A Minibinder for a Parcubacteria Adenylyl-Sulfate Kinase

The target was an adenylyl-sulfate kinase from the Parcubacteria group, possibly a single domain of the full protein.

Target sequence: MKSKKPKVVAIVGLVGSGKSSVAKALAKAINAKVIEGDVVRVALRKHGKNFGQVRNIVEKTATSTLKNEQSVVLDSDFVDPKKCKSLEKTARANGIKVFYIRVFSDRDIMIGRLISAKYTPNDLFGGASTDWLGKNKGAVVALREMWRRTPHHYRWSEKNGGTFLLKKLPIKFIAEIDTTSQNWKTQVKKAAKKIRRN

The site was mostly helical. It combined hydrophobic residues, including Ile111, Ile115, Val140, Leu143 and Trp147, with basic ones such as Arg41, Lys83, Arg148 and Arg149, while strands supplied Trp156 and Phe164. The binder had 83 residues and met this surface with two helices and a C-terminal loop.

Starting binder sequence: SEFEQDYKTQKAFLDAVLAALNKRMAETRAQIAEAKGKDDALYKDLKGYLGALQTLHAATLESMAILERGYRNGKLPTPDDPD

Computed backbone of the complex, before any changes:
Amino acid sequence: MKSKKPKVVAIVGLVGSGKSSVAKALAKAINAKVIEGDVVRVALRKHGKNFGQVRNIVEKTATSTLKNEQSVVLDSDFVDPKKCKSLEKTARANGIKVFYIRVFSDRDIMIGRLISAKYTPNDLFGGASTDWLGKNKGAVVALREMWRRTPHHYRWSEKNGGTFLLKKLPIKFIAEIDTTSQNWKTQVKKAAKKIRRN
Amino acid sequence: SEFEQDYKTQKAFLDAVLAALNKRMAETRAQIAEAKGKDDALYKDLKGYLGALQTLHAATLESMAILERGYRNGKLPTPDDPD
Repeated sequence: MKSKKPKVVAIVGLVGSGKSSVAKALAKAINAKVIEGDVVRVALRKHGKNFGQVRNIVEKTATSTLKNEQSVVLDSDFVDPKKCKSLEKTARANGIKVFYIRVFSDRDIMIGRLISAKYTPNDLFGGASTDWLGKNKGAVVALREMWRRTPHHYRWSEKNGGTFLLKKLPIKFIAEIDTTSQNWKTQVKKAAKKIRRN
Repeated sequence: SEFEQDYKTQKAFLDAVLAALNKRMAETRAQIAEAKGKDDALYKDLKGYLGALQTLHAATLESMAILERGYRNGKLPTPDDPD
């Protein structure tokens, strides 16, 4: 039996966790549109506007998509309780349930990804950089964003010479996807199955 | 406290970045030495990459200074956009 209502999936994950790749794969698996908070931020920046409107624009875009009977995957970090509450209020007004997916990876692997990444002018961080050959200012911006947001997702523990522990969050996740391993696409397929049944 | 735990987490992150950069810069310098006189295109690319690593290293040291000042002043750096 085909689902009567489209679905909303919100992604919780740190920059460098593979959130965008997971969002795209999941959206394909559930026939959904990806709405990227970073694309909204780039657009606002191009018009000289601050990021205060991002949540409103993402929710309005999601509402429009849902009214056209298409599911959405929100590729933005839904760790902030106020952001989650706002999304849930909007979804409830439309009779639609919100699913949360956590995306995470080994902290040292994420640092390696950051150091090795290329940043383009069309990326949130790439607007501060021209290229990677000695002018990789996008990595600087990305590093500082990761640095400041790390306590939202990880806690440092000195046990066993030191490690980053993934924090328990006050959000109920339908799936948690570990992008450290090559099998994360299989984890996405399993999550998509859970979402389709509910 | 949450303040102290958040500081420790931010410091550990920046320390891990510096360690990764120091290791990668050392490896890149060795690759530059091996490519010199043998593969001009690779040599040039590696020199550019080393420059990018050096820029990121300097920026990381600056971030550490910002964190330590914030810690002394009782106010840690926070995300600019909670989204």

Each round made one mutation in the working design, meaning the best design up to that point, and was judged against it. All structures and effects described here came from computational prediction rather than measurement, and real binding may differ.

Round 1. M64K increased predicted affinity and was carried forward. Neither methionine nor lysine at this helix 2 position made a lasting contact with the target. Elsewhere, binder Arg24 came to rest against target Ile115, while hydrogen bonds from binder Gln10 to target Trp147 and from binder Ser63 to target Arg144 disappeared. These indirect shifts did not clearly explain the gain.

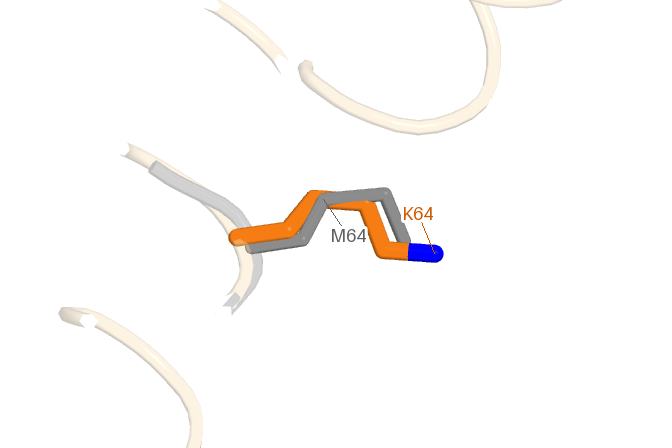
M64K, with the old side chain gray and the new one orange; target residues, blue in close-ups, were too distant to be drawn here. Here and below, any dashes link polar atoms that lie close in one sampled model; a bond that most other predictions lack is treated as absent in the text.

Round 2. With L14Q, predicted affinity decreased sharply. Leu14 in binder helix 1 had lain against target Trp147, and glutamine still did, but binder Ile66 and Leu67 both lost contact with that ring. A polar amide probably unsettled the hydrophobic cluster that the two helices formed around the tryptophan. Leucine was kept.

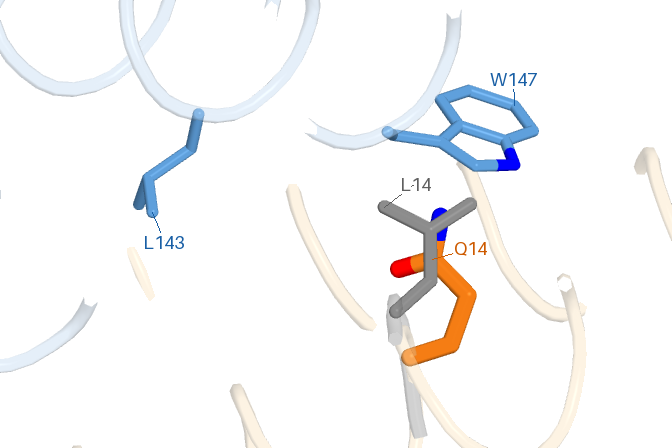
L14Q beside target Leu143 and Trp147.

Round 3. F13L left predicted affinity about the same and was not adopted. Like Phe13 in binder helix 1, leucine touched target Arg107, Ile111, Met146, Trp147 and Phe164, and it also reached target Thr150. The pocket apparently needed hydrophobic bulk more than an aromatic ring. The hydrogen bond from binder Tyr49 to the backbone of target Ile115 was lost without evident cost.

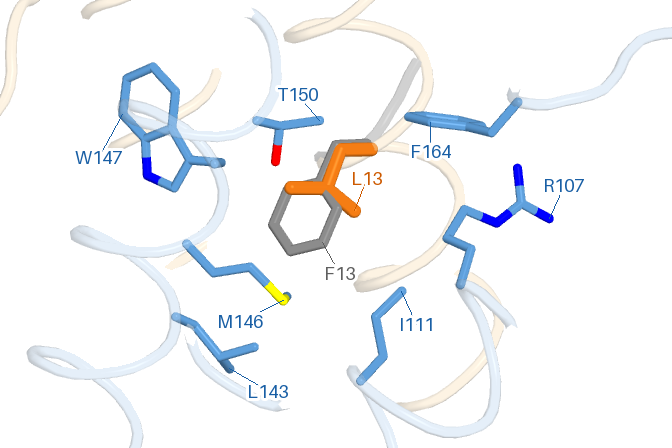
F13L among target Arg107, Ile111, Met146, Trp147, Thr150 and Phe164.

Round 4. Predicted affinity decreased with L56H, and the mutation was discarded. Leu56 in binder helix 2 had spanned target Ile115, Ala139, Val140 and Leu143, whereas histidine held only Ala139 and Val140. The flat, polar imidazole seemed a poorer match for this aliphatic patch, although several polar contacts elsewhere were lost as well.

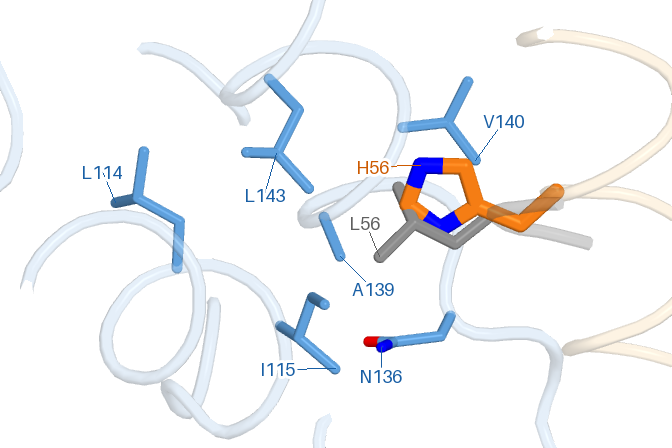
L56H facing target Ile115, Ala139, Val140 and Leu143.

Round 5. I66N led to a decrease in predicted affinity. Ile66 in binder helix 2 had leaned on target Trp147, but the smaller, polar asparagine found no stable partner. Binder Leu56 also drew away from target Ile115. As in round 2, less nonpolar cover for the tryptophan was a likely cause, and the working design stayed as it was.

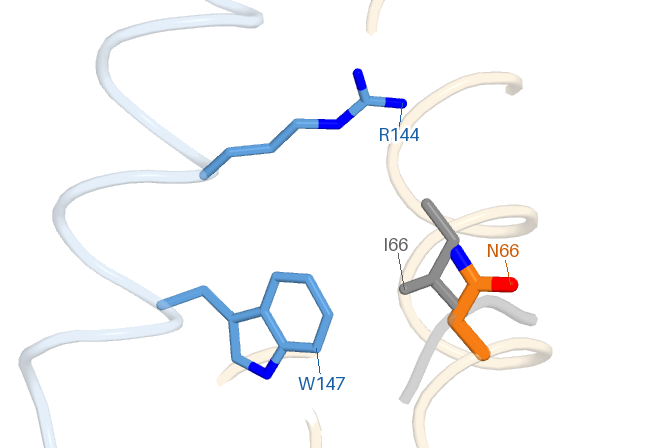
I66N near target Arg144 and Trp147.

Round 6. After T60V, predicted affinity was essentially unchanged. Thr60 in binder helix 2 had only grazed target Leu143, and replacing its hydroxyl with a methyl group gave a firmer nonpolar contact. That contact brought no clear benefit, so threonine remained.

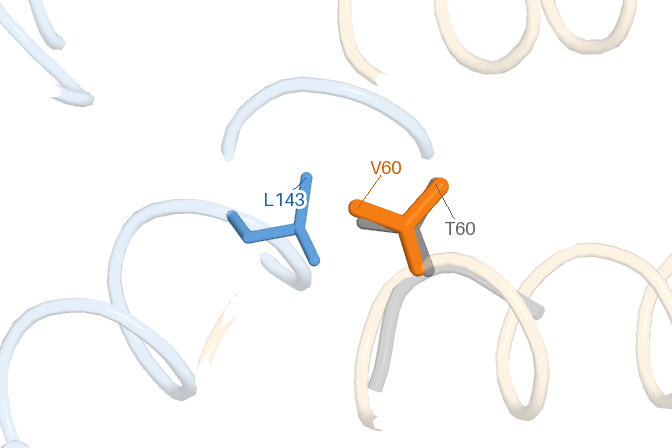
T60V next to target Leu143.

Round 7. V17K decreased predicted affinity and was rejected. Val17 in binder helix 1 had nestled against target Ile111 and Leu143. In the mutant, the binder sat differently on the target and the lysine lay against target Trp147. The original arrangement probably could not house a long, charged side chain in that hydrophobic spot.

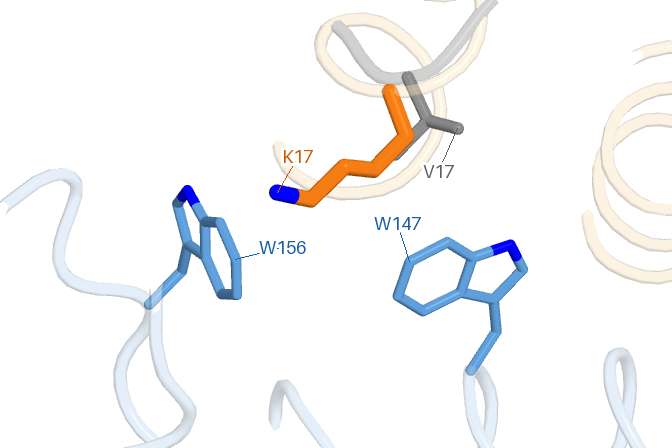
V17K, with the old binder superimposed on the new pose, near target Trp147 and Trp156.

Round 8. A decrease in predicted affinity followed P79Q, so proline stayed. Pro79 in the binder loop had rested on target Arg148 and Arg149. Glutamine touched target Glu145 and Arg148, and its backbone made hydrogen bonds to target His152 and the Arg148 backbone. However, salt bridges from binder Asp80 to target Arg148 and from binder Asp81 to target Arg41 were lost. The new hydrogen bonds may not have compensated for a rearranged loop lacking proline's rigidity.

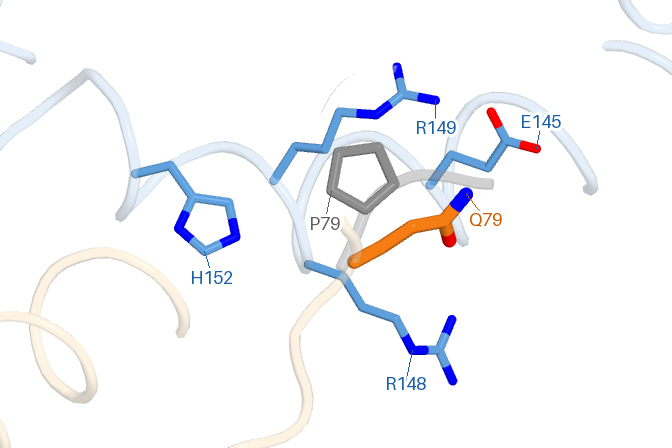
P79Q with target Glu145, Arg148, Arg149 and His152.

Round 9. Predicted affinity increased with P82D, which joined M64K in the working design. Both proline and aspartate at this loop position merely brushed target Arg41, and the same two salt bridges lost in round 8 disappeared here too. The contacts therefore did not account for the gain. Extra negative charge near a basic surface may have helped through longer-range attraction.

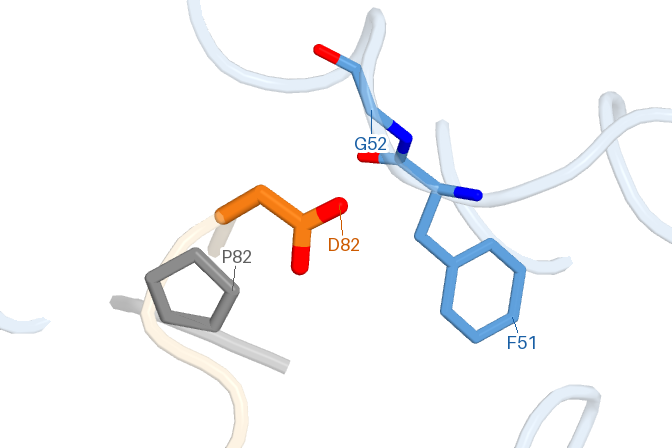
P82D near target Phe51 and Gly52.

Round 10. L56E caused a large decrease in predicted affinity and was dropped. In the updated working design, binder Leu56 touched target Ile115, Ala139 and Val140, but glutamate kept only Val140. Hydrogen bonds from binder Gln10, Tyr49 and Ser63 were also lost. A carboxylate is costly to remove from water, which could explain why it suited this nonpolar patch even less than histidine had.

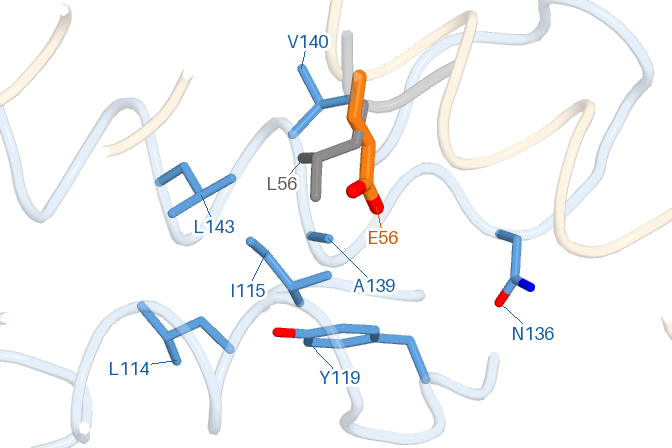
L56E facing target Ile115, Ala139, Val140 and Leu143.

Round 11. T60V, now tried in the design containing Asp82, again made no appreciable difference to predicted affinity. Valine once more turned a glancing contact with target Leu143 into a close one. Salt bridges also formed from binder Asp81 to target Arg149 and from binder Asp82 to target Arg55. The added contacts did not amount to an improvement, and threonine was retained.

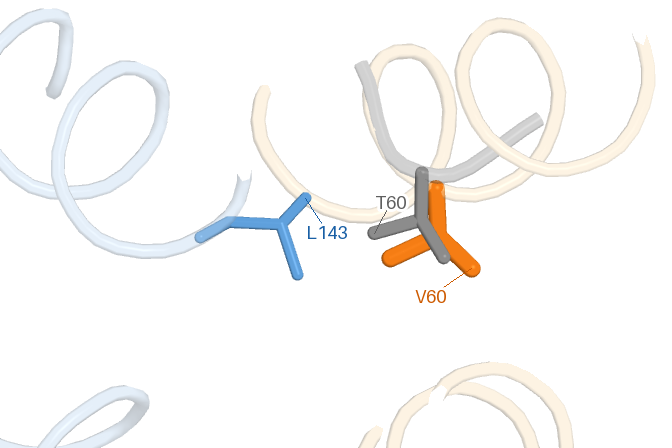
T60V alongside target Leu143.

Round 12. Predicted affinity held steady with D80E, which was not carried forward. Asp80 in the binder loop had skimmed target Arg149, and the longer glutamate made equally faint contact with target Phe51. The mutation preserved the charge at a loosely engaged position, which probably explained its lack of effect.

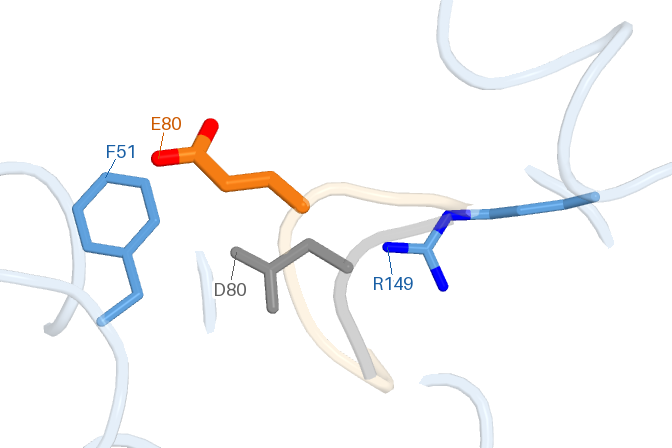
D80E near target Phe51 and Arg149.

Round 13. D80N likewise left predicted affinity much as it was. The faint contact with target Arg149 became a hydrogen bond from the backbone of binder Asn80. Since the neutral amide served about as well as either acid, negative charge at this particular position appeared dispensable. The working design kept aspartate.

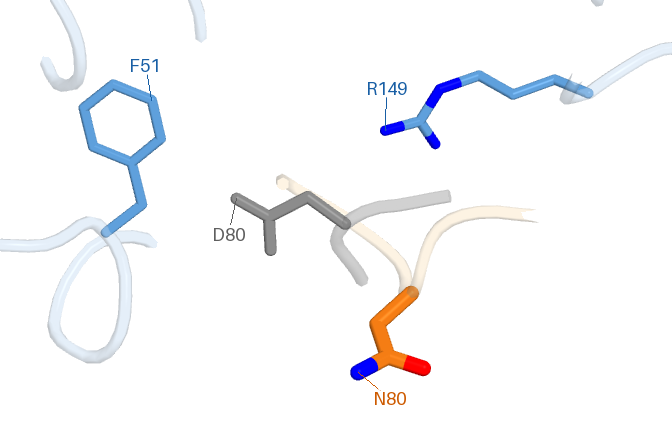
D80N with target Phe51 and Arg149.

Round 14. Q10H decreased predicted affinity steeply and was set aside. Gln10 in binder helix 1 had made hydrogen bonds to the backbone of target Trp147 and Arg148 while touching Trp147 and Pro151. Histidine kept most of this but traded the Arg148 bond for simple contact. Binder Ser63 also lost its hydrogen bond to target Trp147, and binder Thr9 parted from target Phe164. The rigid ring may have fitted poorly enough to disturb the surrounding interface.

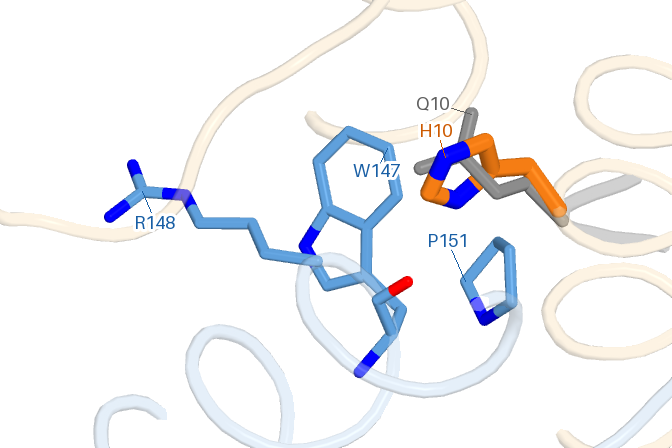
Q10H among target Trp147, Arg148 and Pro151.

Round 15. With Q10M, predicted affinity remained about level, and glutamine stayed. Methionine made none of glutamine's hydrogen bonds but lay against target Trp147, Arg148 and Pro151. Nonpolar contact could apparently stand in for those bonds, which suggested that histidine had suffered more from its shape than from a missing bond.

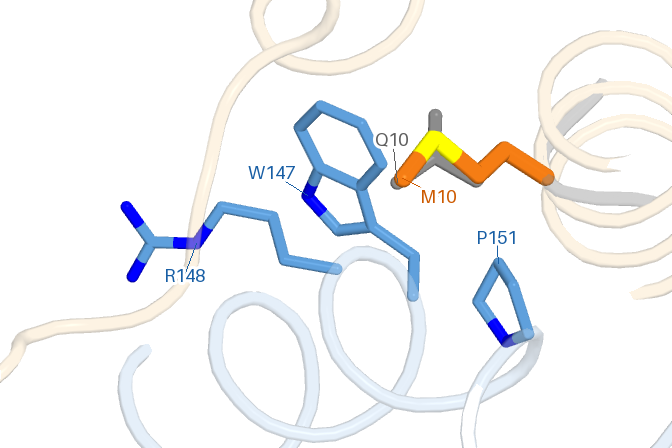
Q10M beside target Trp147, Arg148 and Pro151.

The best design overall was M64K/P82D. Its predicted affinity showed a large increase over the starting binder, and its interface was modelled with confidence.

Final binder sequence: SEFEQDYKTQKAFLDAVLAALNKRMAETRAQIAEAKGKDDALYKDLKGYLGALQTLHAATLESKAILERGYRNGKLPTPDDDD

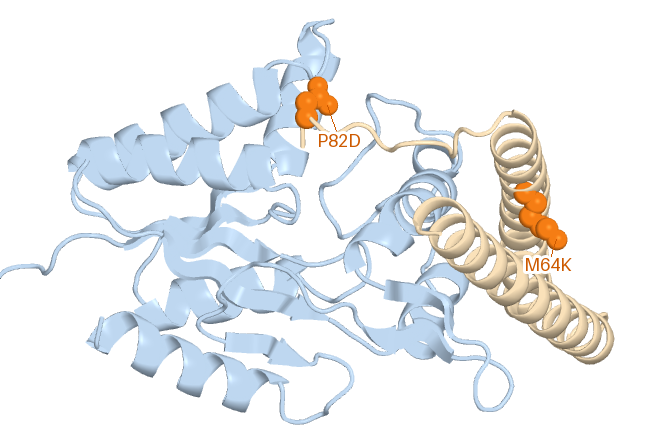
The final complex, with the target pale blue, the binder pale orange and the M64K/P82D side chains as orange spheres.

For this target, the predictions favored a hydrophobic face built from both binder helices. Binder Leu14, Ile66 and Leu67 gathered around target Trp147, binder Val17 met target Ile111 and Leu143, and binder Leu56 covered target Ile115, Ala139 and Val140. Polar or charged side chains were best avoided at binder positions 14, 17, 56 and 66, where every one tried decreased predicted affinity. Binder position 13 accepted either phenylalanine or leucine, and position 60 either threonine or valine. Position 10 suited a flexible, unbranched side chain, glutamine or methionine, far better than histidine.

In the binder loop, the predictions favored proline over glutamine at position 79 and an acidic end, with Asp82 beside Asp83, which paired with target Arg41 and Lys83. Binder position 80 tolerated an acid or an amide. Lysine was preferred to methionine at binder position 64, away from direct contact. Both gains in predicted affinity thus came from positions with little or no contact with the target, while the hydrophobic face was left intact.